# Building a minibinder against the nucleoid protein Hbs

A phenylalanine lies on a strand of Hbs, with another just before it and a third on a nearby strand. Together they form an oily, aromatic patch bordered by helices and positively charged side chains. The target is the bacterial nucleoid protein Hbs from Nitrosomonadaceae, possibly just one domain of it.

Target sequence: MNKNEFIEAIATKTGCSKADANRTVGALIEIISDTLQKGDSLSLPGFGSFEVRERAARTGRNPRTGEELKIAASRIPAFKPGAALKTAVNGDGKK

Starting binder: SEEIRQYARAFLSMARESGDKMEAWIYYHLSGSLAGMVGDFEAINAFLSFMEKNEDEFEVDFH

The two are predicted to dock like this:
Amino acid sequence: MNKNEFIEAIATKTGCSKADANRTVGALIEIISDTLQKGDSLSLPGFGSFEVRERAARTGRNPRTGEELKIAASRIPAFKPGAALKTAVNGDGKK
Amino acid sequence: SEEIRQYARAFLSMARESGDKMEAWIYYHLSGSLAGMVGDFEAINAFLSFMEKNEDEFEVDFH
């Protein structure tokens, strides 16, 4: 299934136009992105959650030159998987 | 659950076609979550590969 087929499926299931379905998918992505940019989290029970985590300032090394690098404190988007994905990854038995 | 597999693959396609890395990251997680429900390891591995390549910008917490 590609994007266009998915949009049509949403429109059929909800009884809205394809244009409305397309705007809804775009809004979903934008809302998640905007939520994280504000430092907030978003939870979809059973699916997983999107959150922001802080990384403290630290010192690293340029692997090419070996020079010491100062890495600024930053905020990083994080995802916490729901049970199904977590089980699938760990149940595969590989590292 | 053929429908869930098809939805996971739709999100995977959207992730691969995305020109914005944050948008791609969101689509990969939507794809990976659905793929986990049906054991679509091809889609799961695509998600994990993206996370490995971008571990300095994004995080996934399996704990």
């Amino acid at each position: 299934m590609n994007k266009n087929e998915f949009i049509e499926a949403i429109a059929t299931k909800t009884g809205c136009s394809k244009a409305d379905a397309n705007r809804t998918v775009g809004a979903l992505i934008e809302i998640i992105s905007d939520t994280l940019q504000k430092g907030d989290s978003l939870s979809l029970p059973g699916f997983g959650s999107f959150e922001v985590r802080e990384r403290a300032a630290r010192t690293g090394r340029n692997p090419r030159t070996g020079e010491e690098l100062k890495i600024a404190a930053s905020r990083i988007p994080a995802f916490k998987p729901g049970a199904a994905l977590k089980t699938a990854v760990n149940g595969d038995g590989k590292k | 659950s053929e429908e869930i597999r098809q939805y996971a693959r739709a999100f995977l396609s959207m992730a691969r076609e995305s020109g914005d890395k944050m948008e791609a990251w969101i689509y990969y997680h939507l794809s990976g979550s659905l793929a986990g429900m049906v054991g679509d390891f091809e889609a799961i591995n695509a998600f994990l590969s993206f996370m490995e390549k971008n571990e300095d910008e994004f995080e996934v917490d399996f704990h």

That central phenylalanine is the target's F50, and its companions are F47 and F79. The 63-residue binder lays its second helix across them. Its first helix meets the target's N-terminus, its third meets the helix carrying target L85, and a short strand pairs with the target's backbone around F79.

All structures here are modeled, and every verdict on binding is a prediction from those models, not a measurement. Each trial makes several swaps in the working design, the best so far, and is compared with it.

## The binder's strand and its neighbors

Trial 1 is L30E/V60A/F62V. Binder L30 grazes target L28 and F47, V60 rests on target P81, and F62 covers target P81, K86 and V89. The variant scores far below the starting design, and the model cannot place it reliably. Putting a charge beside the aromatic patch and shrinking the strand's hydrophobic anchors could both be costly.

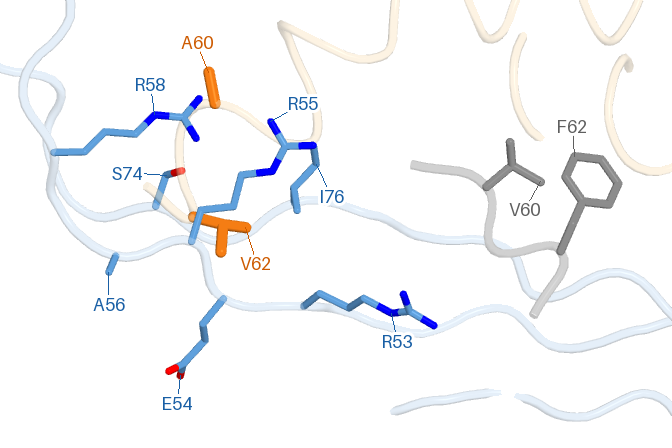
F62V and V60A laid onto the starting pose, with target residues including R53, R55 and I76; old side chains are gray, new ones orange and target residues blue. Throughout, dashed lines are the polar contacts of just the one model drawn; the description keeps to bonds found in a majority of the models.

Trial 2 makes F11T/E59N. Binder F11 leans on target F6, while E59 forms salt bridges with target R53 and R55 and pairs its backbone with P77 and F79. By the model, this variant is far less likely to bind, and its position is uncertain. Asparagine gives up the charge that suits those arginines, and threonine is a small, polar partner for F6, so either may be responsible.

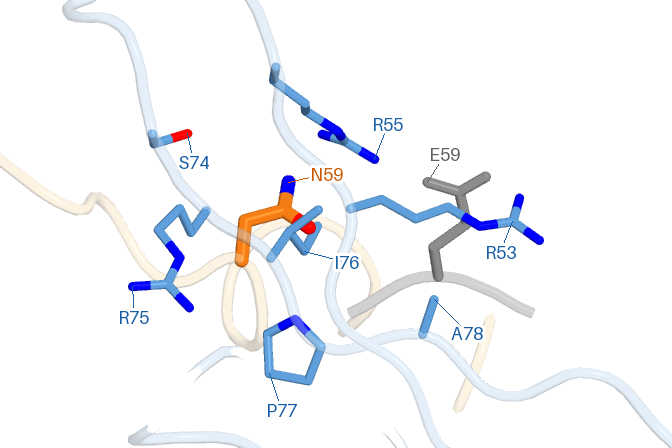
E59N laid onto the starting pose, near target R53, R55, P77 and A78.

## The aromatic patch

Trial 3 brings S13N/H29S/H63N. Binder S13 has no lasting contact, H29 sits against target F50 and F79, and H63 makes a backbone hydrogen bond to target K86. The combination scores far above the start and becomes the working design. N13 now bonds to the backbone of target M1, S29 and N63 keep their predecessors' partners, and binder D61 picks up target K80. A small serine may fit against the rings more easily than a bulky, polar histidine, although this trial cannot separate the swaps.

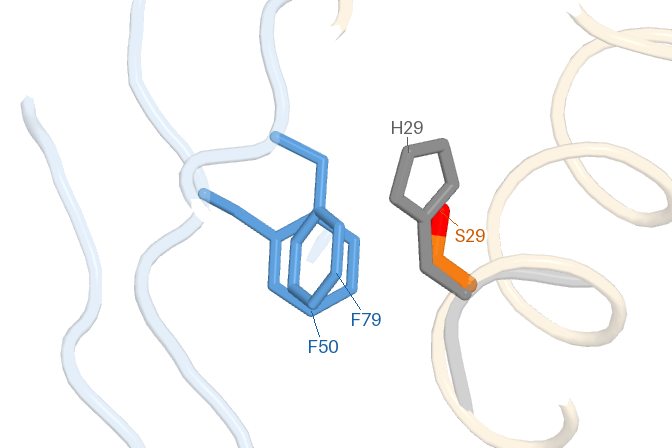
H29S beside target F50 and F79.

Trial 4 tries L30I/F47L/E55K. Binder L30 now lies on target F47 and F50, the binder's own F47 meets target L85, and E55 has a backbone hydrogen bond to target R55. The set is computed to be unfavorable and is dropped. I30 reaches target F47 but no longer F50, L47 only brushes L85, and K55 has no stable partner. Thinner hydrophobic packing could explain this, as could a lysine near an arginine.

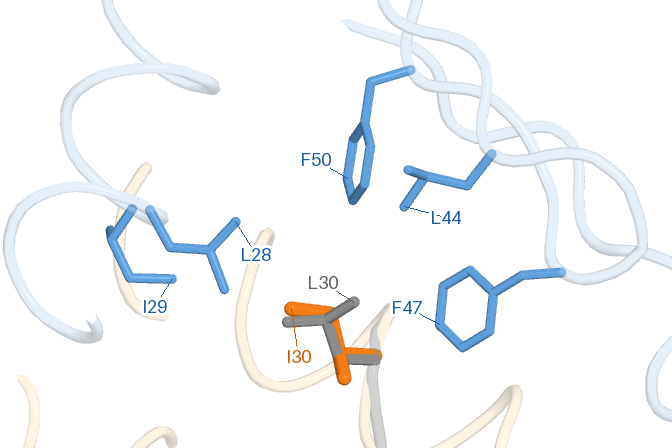
L30I among target L28, I29, L44, F47 and F50.

In trial 5 the swaps are W25F/G32A/F41E. Binder W25 spans target L36, F50, P77, A78 and F79, G32 skims target L85, and F41 touches target A88. The variant scores about level with the working design, which stays. F25 keeps all the tryptophan's partners except L36, A32 settles against L85, and E41 leaves A88. The smaller ring appears sufficient, though gains and losses may be cancelling.

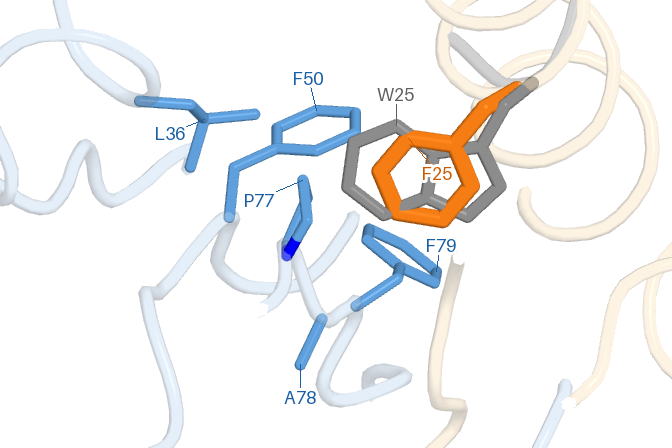
W25F with target L36, F50, P77, A78 and F79.

Trial 6 combines W25F/A35G/N63H. Binder W25 starts from the same broad contact, A35 has no regular partner, and N63 bonds through its backbone to target K86. Predicted binding is again essentially unchanged, and the swaps are not kept. F25 sits as it did in trial 5, G35 stays clear of the target, and H63 preserves the bond. Since restoring that histidine has no obvious cost, the gain in trial 3 probably came from position 13 or 29.

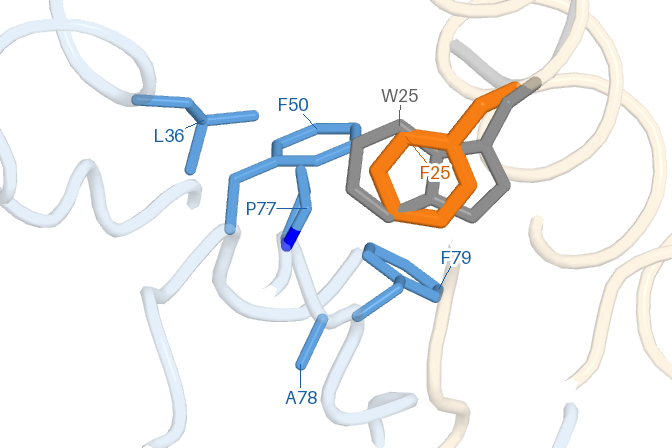
W25F in the site formed by target L36, F50, P77, A78 and F79.

Trial 7 changes neighbors, S29A/L30R. Binder S29 faces target F50 and F79, and L30 faces target F47 and F50. The pair is computed to be strongly unfavorable, with no dependable model of the complex. Alanine is close to serine in size, so suspicion falls on the arginine, which would bring a charge onto an oily surface.

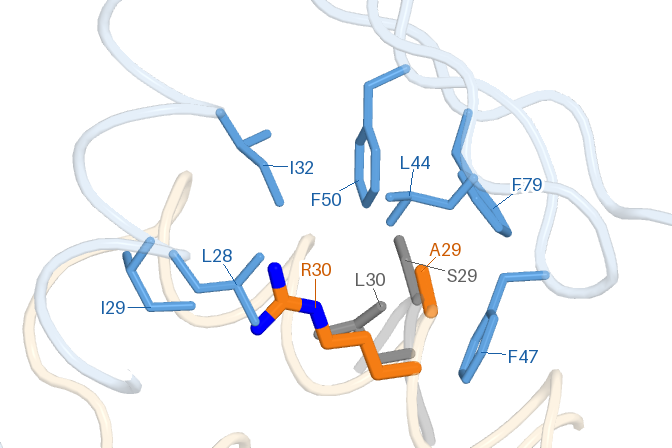
L30R and S29A laid onto the working design's pose, near target F47, F50 and F79.

Trial 8 introduces large rings with L30W/D61Y. Binder L30 contacts target F47 and F50, while D61 forms a salt bridge with target R53, touches K80 and pairs its backbone with F79. The result scores below the working design. W30 extends to target I29 and I32, and Y61 hydrogen-bonds to target E51 while keeping the backbone pairing. The salt bridge is gone, however, and binder M22 loses target L36. The added contacts may not repay the lost charge pair or the extra bulk.

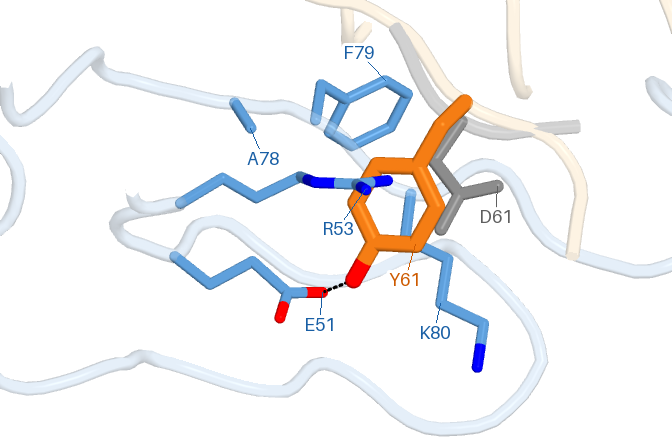
D61Y with target E51, R53, A78, F79 and K80.

Trial 9 is R9Q/S29A/F47M. Binder R9 just reaches target M1, S29 lies against target F50 and F79, and binder F47 rests on target L85. By the model, the variant is about as likely to bind, so the working design stands. Each new side chain keeps the old one's partners. Position 29 seems to accept a small residue without a hydroxyl, which further implicates L30R in trial 7.

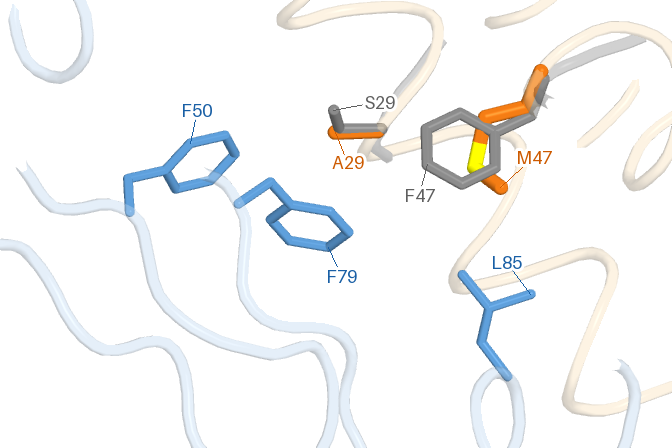
S29A and F47M with target F50, F79 and L85.

Trial 10 pairs L30R/F47L, replacing the binder's leucine against target F47 and F50 and its phenylalanine against target L85. This scores far below the working design and yields no trustworthy placement. F47L was part of a milder decline in trial 4, whereas every variant with a charge at position 30 has fallen sharply. The aromatic patch probably needs a nonpolar partner there.

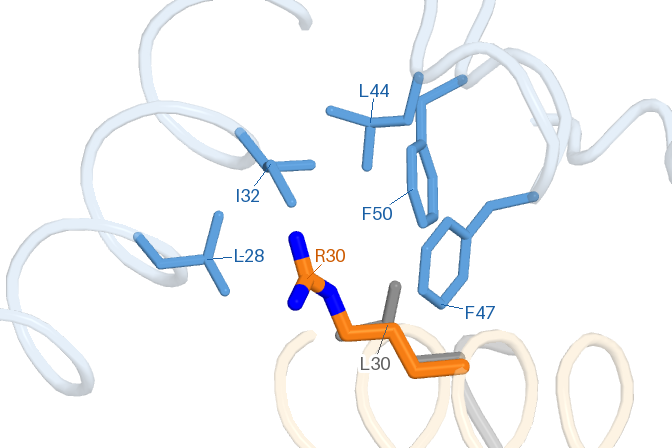
L30R laid onto the working design's pose, near target L28, I32, L44, F47 and F50.

## The binder's first and second helices

Trial 11 makes F11V/W25F. Binder F11 touches target F6, and W25 stretches from target L36 across F50 to F79. The pair is computed to be favorable, and both swaps are carried forward. V11 still meets F6, and F25 again gives up only L36. Binder Y7 gains target K13 and I26 gains target S33, while the hydrogen bonds from binder N13 and N63 disappear. W25F appeared in variants that changed little, so the compact valine may be what helps, perhaps by letting the first helix settle differently. It is not tested alone.

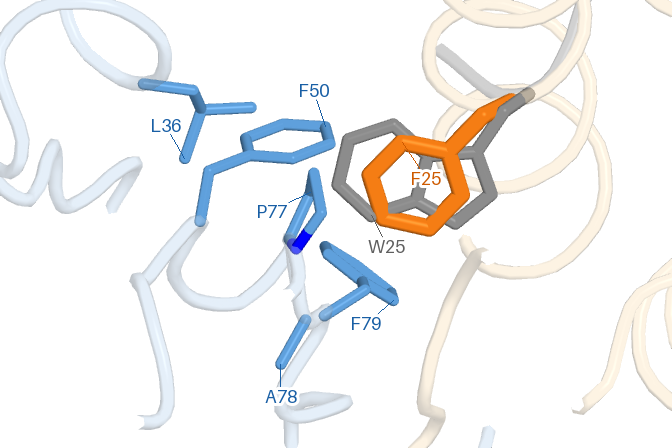
W25F against target L36, F50, P77, A78 and F79.

Trial 12 puts in isoleucines with F25I/L34I/L48I. Binder F25 covers target F50 and P77 through F79, L34 meets target F47, and L48 lies near target V89. By the model, binding becomes far less likely, and no convincing arrangement emerges. Position 25 may need a flat ring. Isoleucine also branches close to the backbone, which could disturb helix packing at any of these sites.

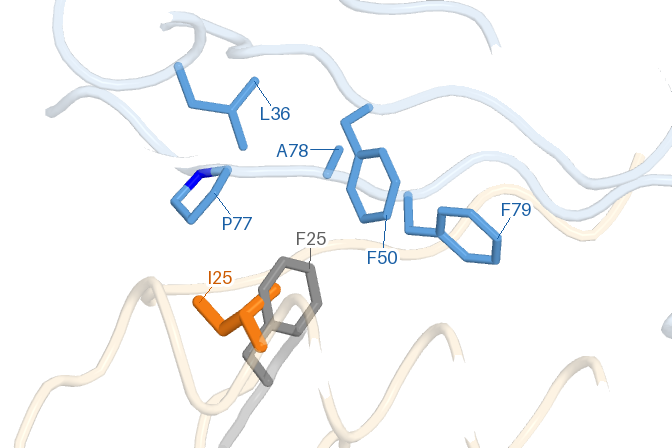
F25I laid onto the working design's pose, near target L36, F50, P77, A78 and F79.

## The rim and the third helix

Trial 13 tries R9E/A43I/E57M. Binder R9 grazes target M1, A43 has no consistent contact, and E57 brushes target I76 and P77. The variant scores above the working design and replaces it. E9 forms a hydrogen bond to the backbone of M1, I43 stays off the target, and M57 remains a glancing contact. The new bond is a plausible contributor, since a carboxylate suits the target's amino end, but the contacts reveal no role for the other swaps.

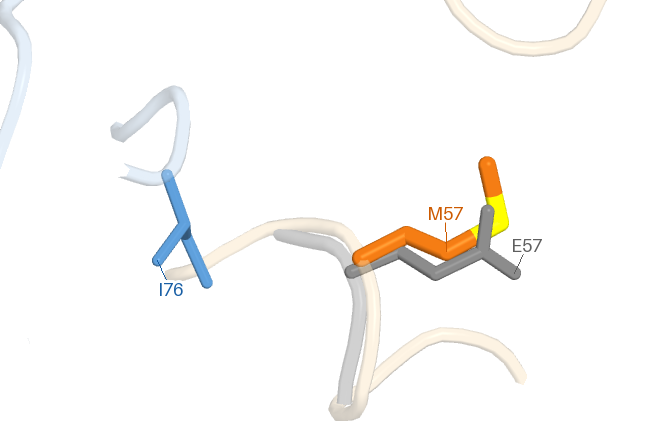
E57M next to target I76.

Trial 14 is I44L/D56S/E59A. Binder I44 touches target L85, and D56 skims target R55. Binder E59 has a salt bridge to target R53, contacts I76 and A78, and pairs with the backbone of P77 and F79. These swaps are computed to be unfavorable together. L44 spreads onto target A88 and V89 as binder F41 loses A88, and S56 stays peripheral. A59 keeps the backbone pairing but loses the salt bridge and I76. As in trial 2, removing acid near the arginines is a likely cost.

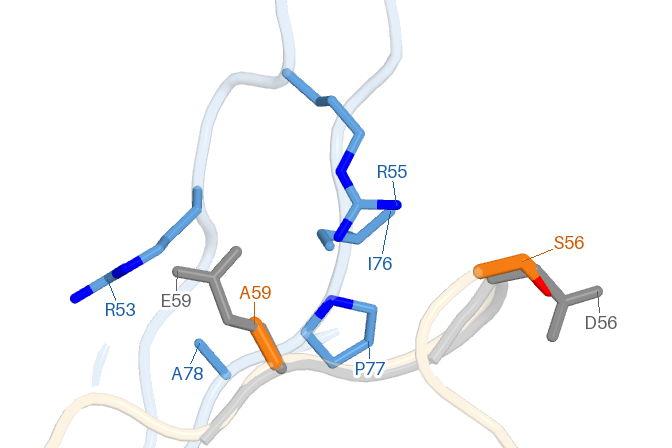
E59A and D56S with target R53, R55, I76, P77 and A78.

Trial 15 makes G36P/M37F. Binder G36 lightly meets target A84, L85 and A88, and M37 lies on target F47. The variant scores far below the working design. P36 makes fuller contact with the glycine's neighbors, but F37 trades target F47 for A84, and binder E9 loses its hydrogen bond. Proline may distort the second helix, and leaving the aromatic patch may add to the damage.

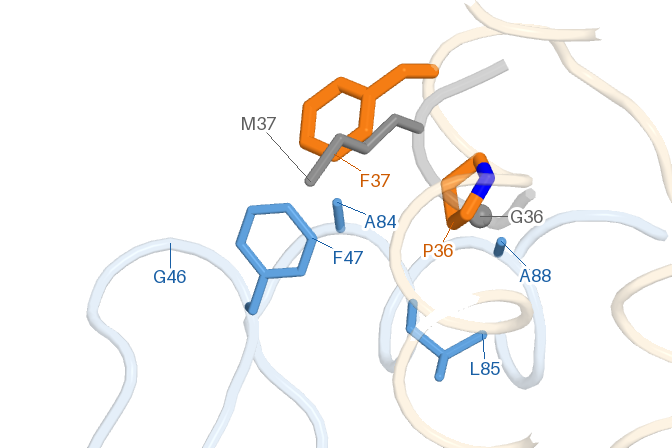
G36P and M37F with target G46, F47, A84, L85 and A88.

## Charged edges and helix faces

Trial 16 combines E3Q/S29P/L48Y. Binder E3 now forms a salt bridge with target K13, S29 faces target F50 and F79, and L48 grazes target V89. The model makes this variant much less likely to bind. Neither Q3 nor Y48 holds a contact. P29 keeps its partners, but binder M22 loses target L36 and P77, and L30 loses target F50. That pattern suggests proline bends the central helix, on top of the lost salt bridge.

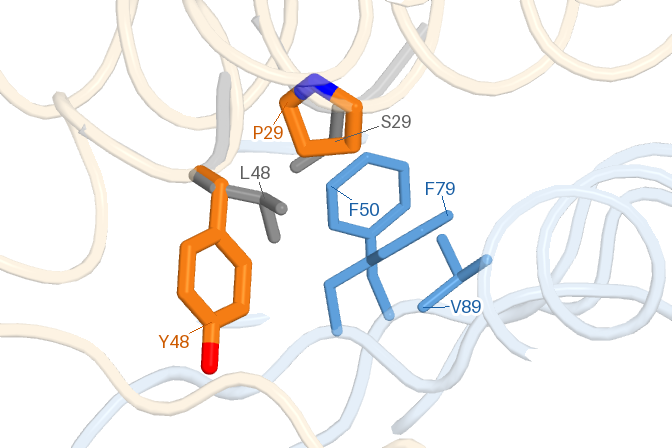
S29P and L48Y with target F50, F79 and V89.

Trial 17 is G32D/F41D/D61E. Binder G32 sits close to target L85, F41 touches target A88, and D61 holds its salt bridge to target R53 and its backbone pairing with F79. The set is computed to be highly unfavorable, and the complex cannot be modeled with confidence. An acid at position 41 was tolerated in trial 5, and D61E preserves the charge. That makes an aspartate beside oily L85 the leading suspect, though the longer glutamate could also fit poorly.

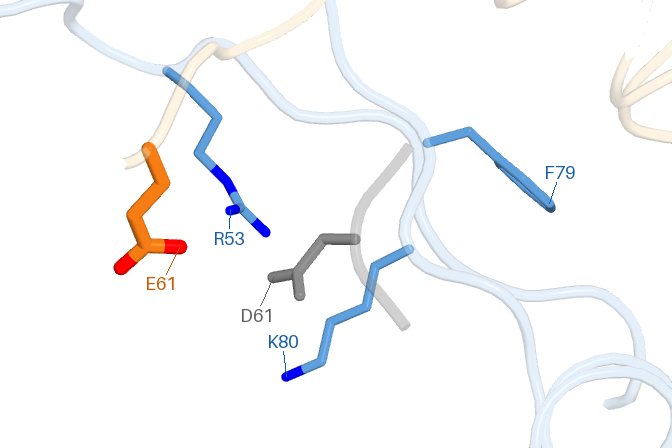
D61E laid onto the working design's pose, near target R53, F79 and K80.

## The whole interface

The best design is the one from trial 13, carrying R9E/F11V/S13N/W25F/H29S/A43I/E57M/H63N. It scores far above the start, and its interface is predicted with confidence.

Final binder: SEEIRQYAEAVLNMARESGDKMEAFIYYSLSGSLAGMVGDFEIINAFLSFMEKNEDMFEVDFN

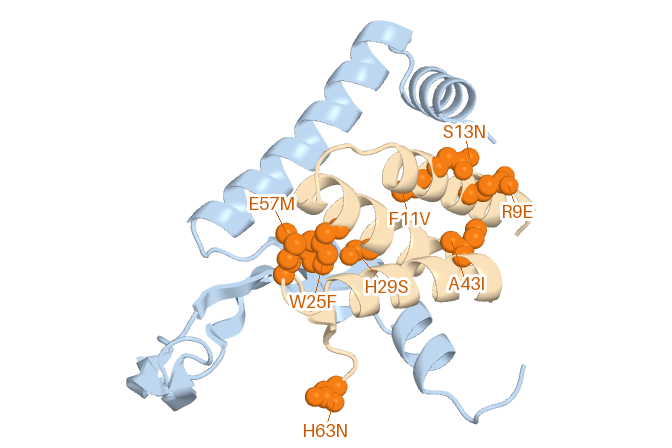
The final complex, with the target pale blue, the binder pale orange and side chains that differ from the start as orange spheres.

Because the swaps came in groups, the preferences at single positions are inferences. The predictions favor an unbroken second helix over target F47, F50 and F79. On the binder, that means an aromatic ring at 25, a small serine or alanine at 29 and leucine at 30, with I26, L34 and M37 extending the nonpolar face.

Around that core, they favor a compact hydrophobic residue at binder position 11 against target F6, and nonpolar cover for target P81, L85 and V89 from binder I44, F47, V60 and F62. Acids suit the edges: binder E3 by target K13, E9 by target M1, and E59 and D61 by target R53, on a strand that pairs with the target's backbone.

The predictions argue against a charge at binder position 30 or 32, proline in the second helix, and loss of the strand's acids. Extra contacts appear to help little when they cost a salt bridge or disturb the helix over the aromatic patch.